# Mutating a minibinder against a DUF4157 domain-containing protein

The target was a DUF4157 domain-containing protein from unclassified Chloroflexota.

Target sequence: MARPGRGYDRAVITAHRVHVVPRLRRIGRAMLIRDWLAITIGRDIWTWRALSDAELAHELEHVRQWQRYGPLFIPRYARASWRAARAGGHWYRDNAFEVAARAAAGG

Starting binder sequence: MSPEEIMAQMKRELINAFKNIYELYKKTGSVSNVVDKSIETIEEGIKKYGLPAFLFALLLFSEVAAEIKKSQ

The predicted pose of the binder on its target:
Amino acid sequence: MARPGRGYDRAVITAHRVHVVPRLRRIGRAMLIRDWLAITIGRDIWTWRALSDAELAHELEHVRQWQRYGPLFIPRYARASWRAARAGGHWYRDNAFEVAARAAAGG
Amino acid sequence: MSPEEIMAQMKRELINAFKNIYELYKKTGSVSNVVDKSIETIEEGIKKYGLPAFLFALLLFSEVAAEIKKSQ
């Protein structure tokens, strides 16, 4: 078994805050997304229950997306949803930003 | 009503709602009330206008949250 080399040196620490608000579950129902868990706005992760490590990794990718695009993340997200729907997919599940966040969580 | 007029109406309604939510914070100091009212506003916006209301309300919520943070 090979040891990790000295070049393995980047731990990416992403500053964030998690807010657990059970009433937020109503948003998922309103959007007709039964298993909706959280929304990330900037560095703030708003969720209706505690996050597993994988779920947190998912939301941290959204924090990085917000950092990269700033407020323009919102129209870019809307465009990604529209593209997904036009391709015959789901506007949320097949949105490229959501795909990236799931990949960050390990799949 | 045209799509542009519907969008303007939506924006006006959501801006006013979140302005009132911030006024509630100034009067009560309660972050819990702000969060509860924001959730209600977002839910109702989605029901009335769909996804555009959700996205615009997220922007407005983020602005209110930032103002509250500055006041602390």

Every structure and outcome here came from computer prediction, not from measurement at the bench.

## 1. F61R

Binder Phe61, on helix 3, rested against target Ile41 and Trp46. With arginine in its place, the variant came out behind the starting design in the prediction. It had no reliable pose, but the likely problem was a charge placed against two hydrophobic strand residues. The starting sequence remained the working design.

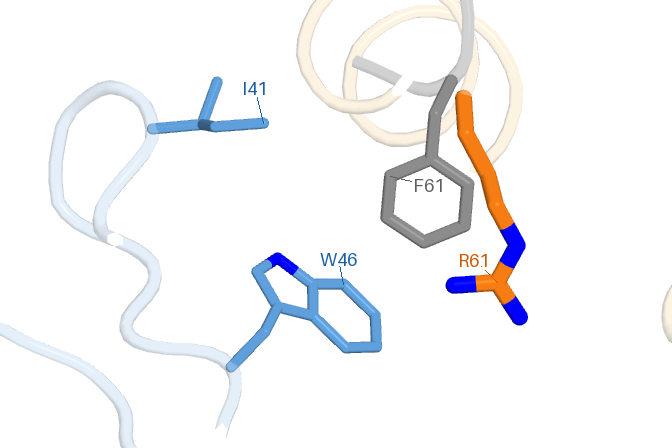
F61R beside target Ile41 and Trp46, with the old side chain in gray, the new one in orange and target residues in blue. Each close-up shows one of several predicted models, with close polar atoms joined by dashes; the text follows the consensus of the predictions, so the two can differ.

## 2. E43V

Binder Glu43, on helix 2, lay against target Arg26 and formed a salt bridge with it. Mutating it to valine put the variant far ahead in the prediction, and it became the working design.

Val43 still touched Arg26 and also reached target Ile27, while binder Leu58 lost contact with target Ile41. A compact nonpolar group against Ile27 and the carbon stem of Arg26 was probably worth more than the salt bridge, since charge pairs near solvent often contribute little.

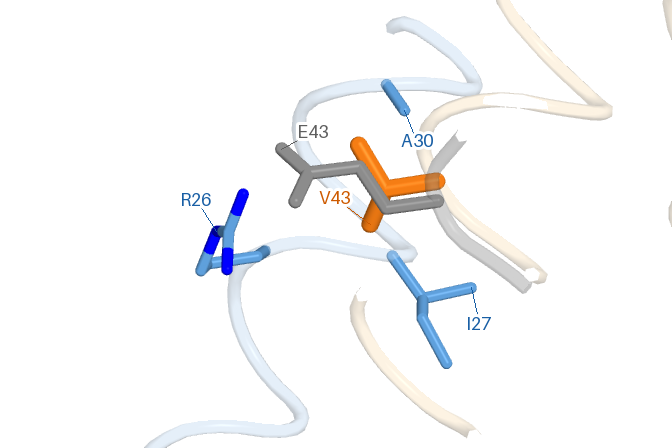
E43V with target Arg26, Ile27 and Ala30.

## 3. D36L

In the working design, Asp36 on helix 2 only grazed target Arg23. The leucine variant came out far behind in the prediction and could not be placed with confidence. So light a contact hardly explained the loss, though this site may prefer a polar or negative group near the arginine.

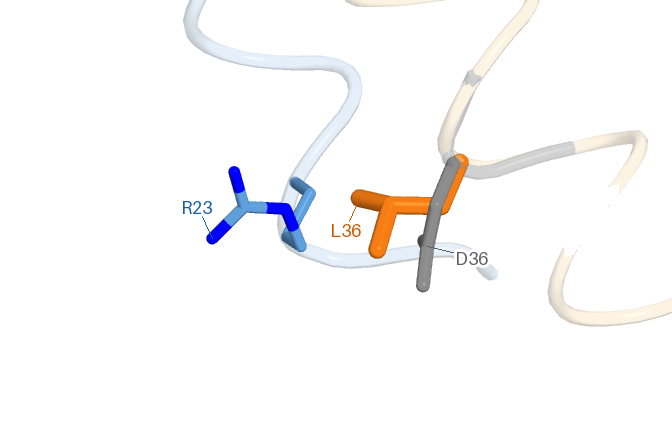
D36L laid onto the earlier design's pose, near target Arg23.

## 4. V43Y

Tyrosine replaced binder Val43, which touched target Arg26 and Ile27. The prediction put this variant far behind the working design. No dependable pose emerged, but a large ring plausibly did not fit where valine sat against the target helix.

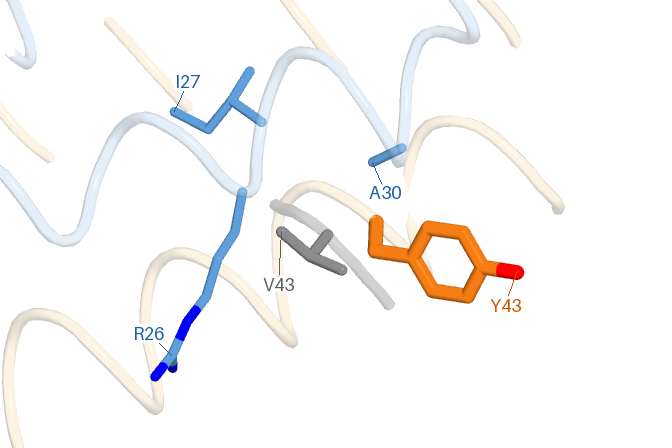
V43Y with target Arg26, Ile27 and Ala30.

## 5. L58N

Binder Leu58, on helix 3, was in contact with the target's Ile39, a strand residue. With asparagine there, the variant fell far behind in the prediction, and its placement was uncertain. The two side chains are similar in size, so polarity was the likelier cause: an amide pressed against isoleucine sheds water without gaining side-chain hydrogen bonds.

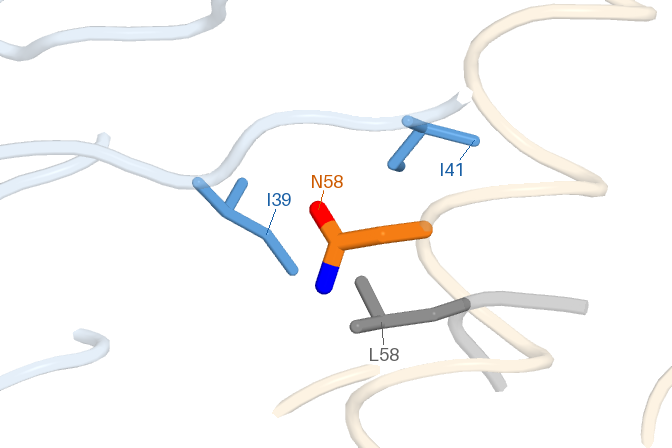
L58N with target Ile39 and Ile41.

## 6. D36E

This mutation lengthened binder Asp36, which brushed target Arg23, by one carbon and kept its charge. The variant came out behind in the prediction.

Glu36 did form a salt bridge with Arg23, so the contacts did not explain the result. Pinning down a more flexible side chain may have cost more than the pairing returned. Together with D36L, this suggested that both short length and polarity mattered here.

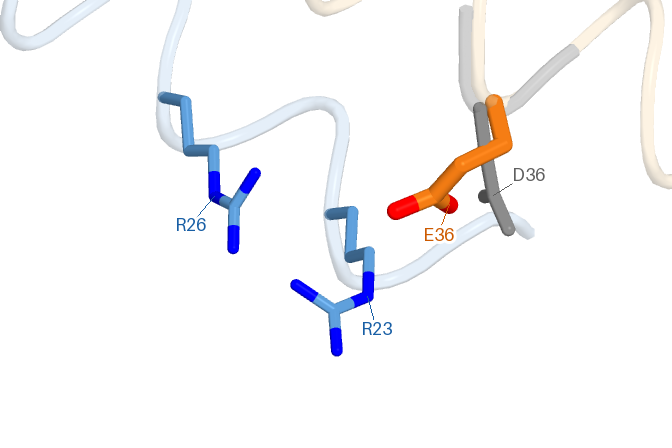
D36E with target Arg23 and Arg26.

## 7. I42F

Binder Ile42, on helix 2, leaned on target Ile27. Swapping in phenylalanine left the variant about level in the prediction, and isoleucine stayed. Phe42 touched the same residue, and binder Leu58 regained its contact with target Ile41. The site apparently had room for a ring but gained nothing from it.

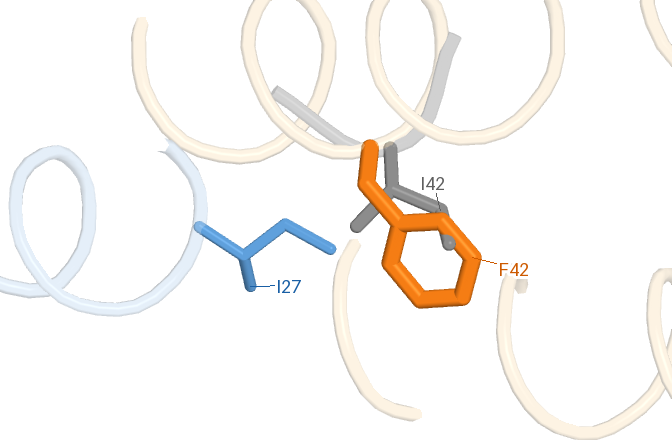
I42F with target Ile27.

## 8. V43Q

Glutamine took the place of binder Val43, next to target Arg26 and Ile27. This variant landed far behind in the prediction, without a trustworthy pose. Glutamate, tyrosine and glutamine are all longer than valine and have polar ends, so the position seemed to want something small and nonpolar, although size and polarity could not be separated.

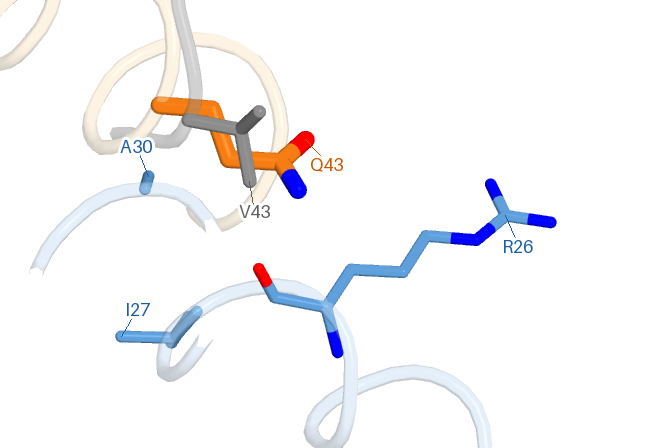
V43Q with target Arg26, Ile27 and Ala30.

## 9. F61L

Binder Phe61, which touched target Ile41 and Trp46, was changed to leucine. The variant came out ahead in the prediction, making E43V+F61L the working design.

Leu61 kept the Ile41 contact but not the one with Trp46, and neighbouring binder Ser62 now met target Trp66. The smaller side chain may have let helix 3 settle differently while still offering the nonpolar surface that arginine's charged end lacked.

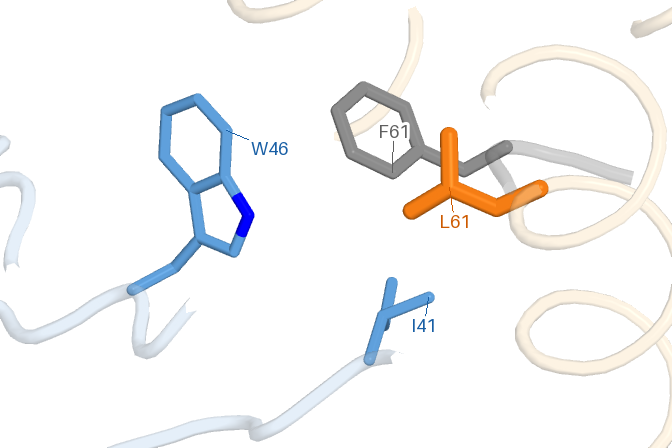
F61L with target Ile41 and Trp46.

## 10. F54L

Binder Phe54, on helix 3, spanned target Ile27, Met31 and Ile39. Trimming it to leucine left the variant far behind in the prediction.

Leu54 reached only Met31, and the contact between binder Ser62 and target Trp66 disappeared. The ring probably bridged the target's helix and strand across a gap that leucine was too small to fill.

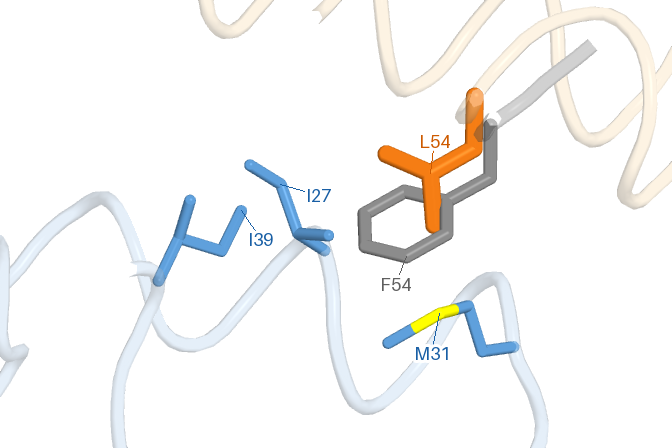
F54L with target Ile27, Met31 and Ile39.

## 11. I42M

Methionine replaced binder Ile42, whose partner was target Ile27. The prediction placed the variant roughly even with the working design, and it was not carried forward. Met42 kept Ile27 and extended to target Ile39. As with I42F, the site seemed tolerant of different hydrophobic shapes, and extra contact brought no clear benefit.

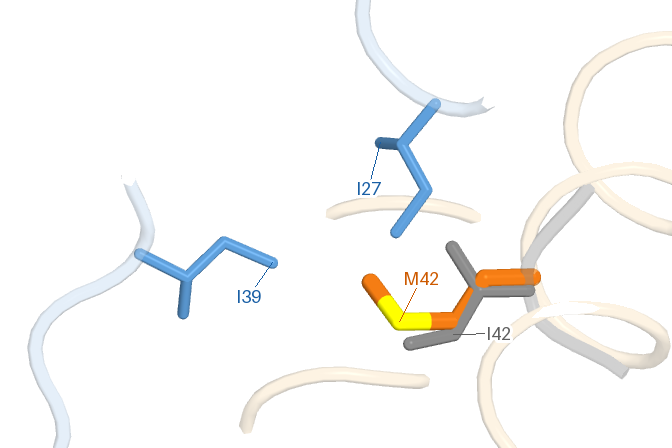
I42M with target Ile27 and Ile39.

## 12. I39F

The binder's own Ile39, on helix 2, nestled against target Arg23 and Leu24. Its phenylalanine variant came out far behind in the prediction. With no reliable pose to inspect, crowding was the best guess: this site seemed to lack the spare room found one turn away at binder position 42.

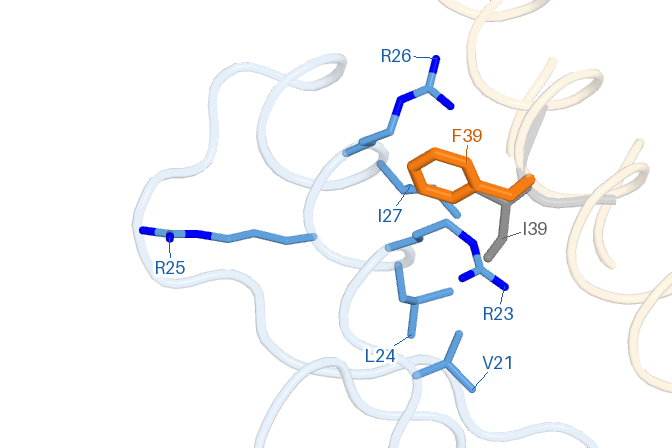
I39F laid onto the earlier design's pose, with target residues including Arg23, Leu24 and Ile27.

## 13. P3K

Binder Pro3, near the start of helix 1, had no consistent contact with the target. With lysine there, the variant finished about level in the prediction, and proline stayed. Lys3 found no steady partner either, which likely explained the indifference, although binder Phe54 lost its contact with target Ile39.

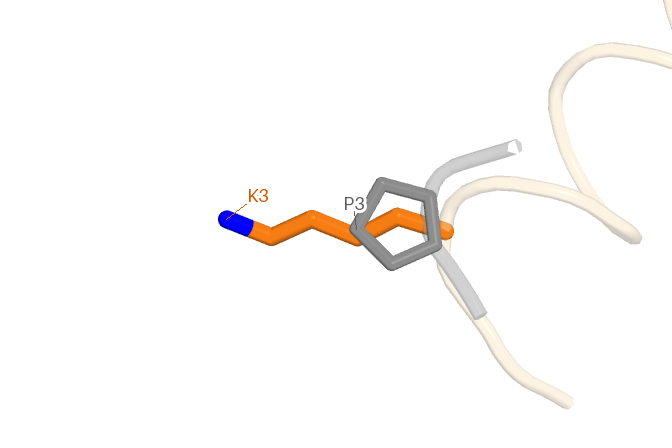
P3K, with no target residue close enough to be drawn.

## 14. L55R

Binder Leu55, on helix 3, sat against target Tyr77 and Ala78 in the working design. Arginine sent the variant far behind in the prediction, and no convincing pose was found. As at binder position 61, a charged group was probably a poor match for a largely nonpolar patch.

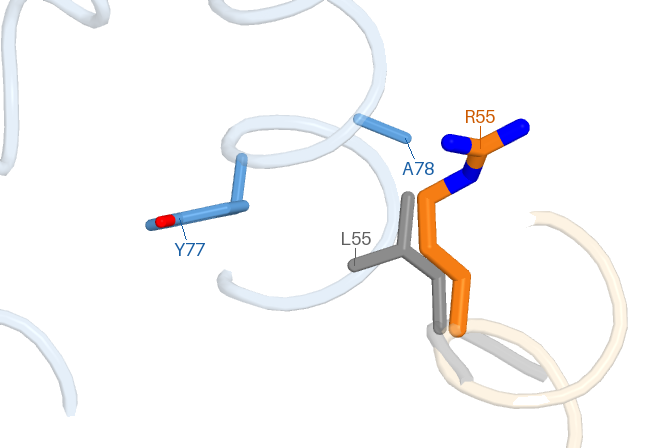
L55R with target Tyr77 and Ala78.

## 15. L55F

The same binder Leu55, beside target Tyr77 and Ala78, was mutated to phenylalanine. This variant came out ahead in the prediction, and the working design became E43V+F61L+L55F.

Phe55 held both contacts and also reached Trp91 in a target loop. The larger ring likely filled open space, adding aromatic packing while keeping the patch hydrophobic.

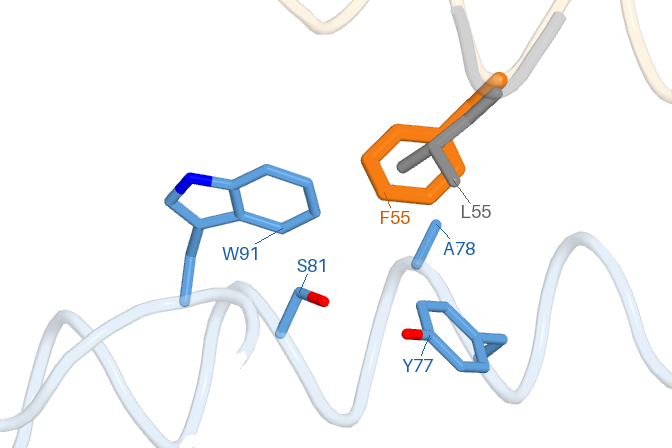
L55F with target Tyr77, Ala78, Ser81 and Trp91.

## 16. L61F

Binder Leu61, which touched target Ile41, was returned to phenylalanine. The variant ran about even with the working design in the prediction, so leucine stayed.

Phe61 touched Ile41 and recovered target Trp46, while binder Leu58 lost target Ile74, and the two changes may have offset each other. Leucine's earlier advantage was not evident with Phe55 present, suggesting that it depended on the rest of helix 3.

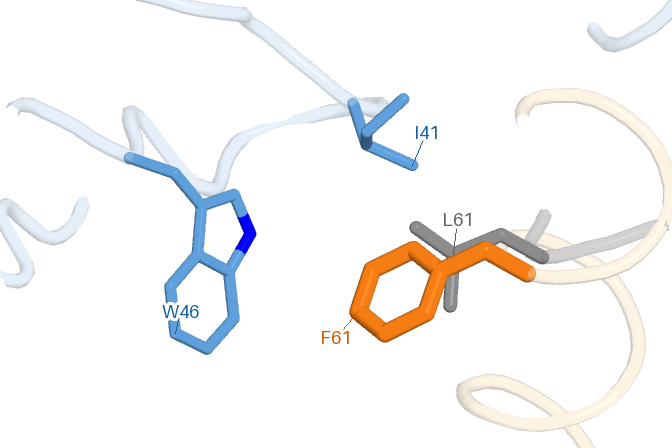
L61F with target Ile41 and Trp46.

## The best design and what the predictions favor

The best design overall was E43V+L55F+F61L, which came out far ahead of the start and had a confidently predicted interface.

Final binder sequence: MSPEEIMAQMKRELINAFKNIYELYKKTGSVSNVVDKSIETIVEGIKKYGLPAFFFALLLLSEVAAEIKKSQ

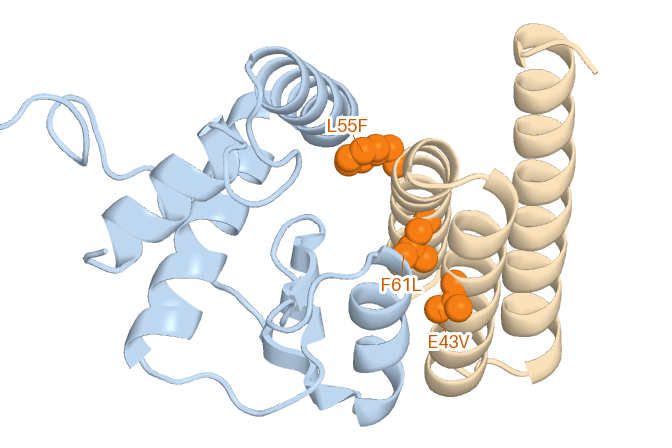
The final complex, with the target in pale blue, the binder in pale orange and side chains that differ from the start as orange spheres.

The predictions favor a mostly hydrophobic face across binder helices 2 and 3, with each side chain sized to its site. On helix 2, they favor a small nonpolar Val43 against target Arg26 and Ile27, Ile39 against target Arg23, Leu24 and Ile27, and a short, acidic Asp36. Position 42 accepts isoleucine, methionine or phenylalanine.

On helix 3, they favor rings at Phe54, facing target Ile27 and Met31, and at Phe55, facing target Tyr77, Ala78 and Trp91. Binder positions 58 and 61 do best nonpolar, with leucine at 58 and either leucine or phenylalanine at 61 once Phe55 is present. Binder Val35, Ile46, Leu51 and Leu59 completed the modelled face, and Lys69 paired with target Asp44 while lying near the like-charged target Arg17, but none of these was varied.

By these predictions, a binder should avoid arginine at 55 or 61, a polar amide at 58, long polar-ended side chains at 43, a bulky ring at 39 and a smaller residue at 54. Salt bridges to target Arg23 or Arg26 were no substitute for a side chain that fit.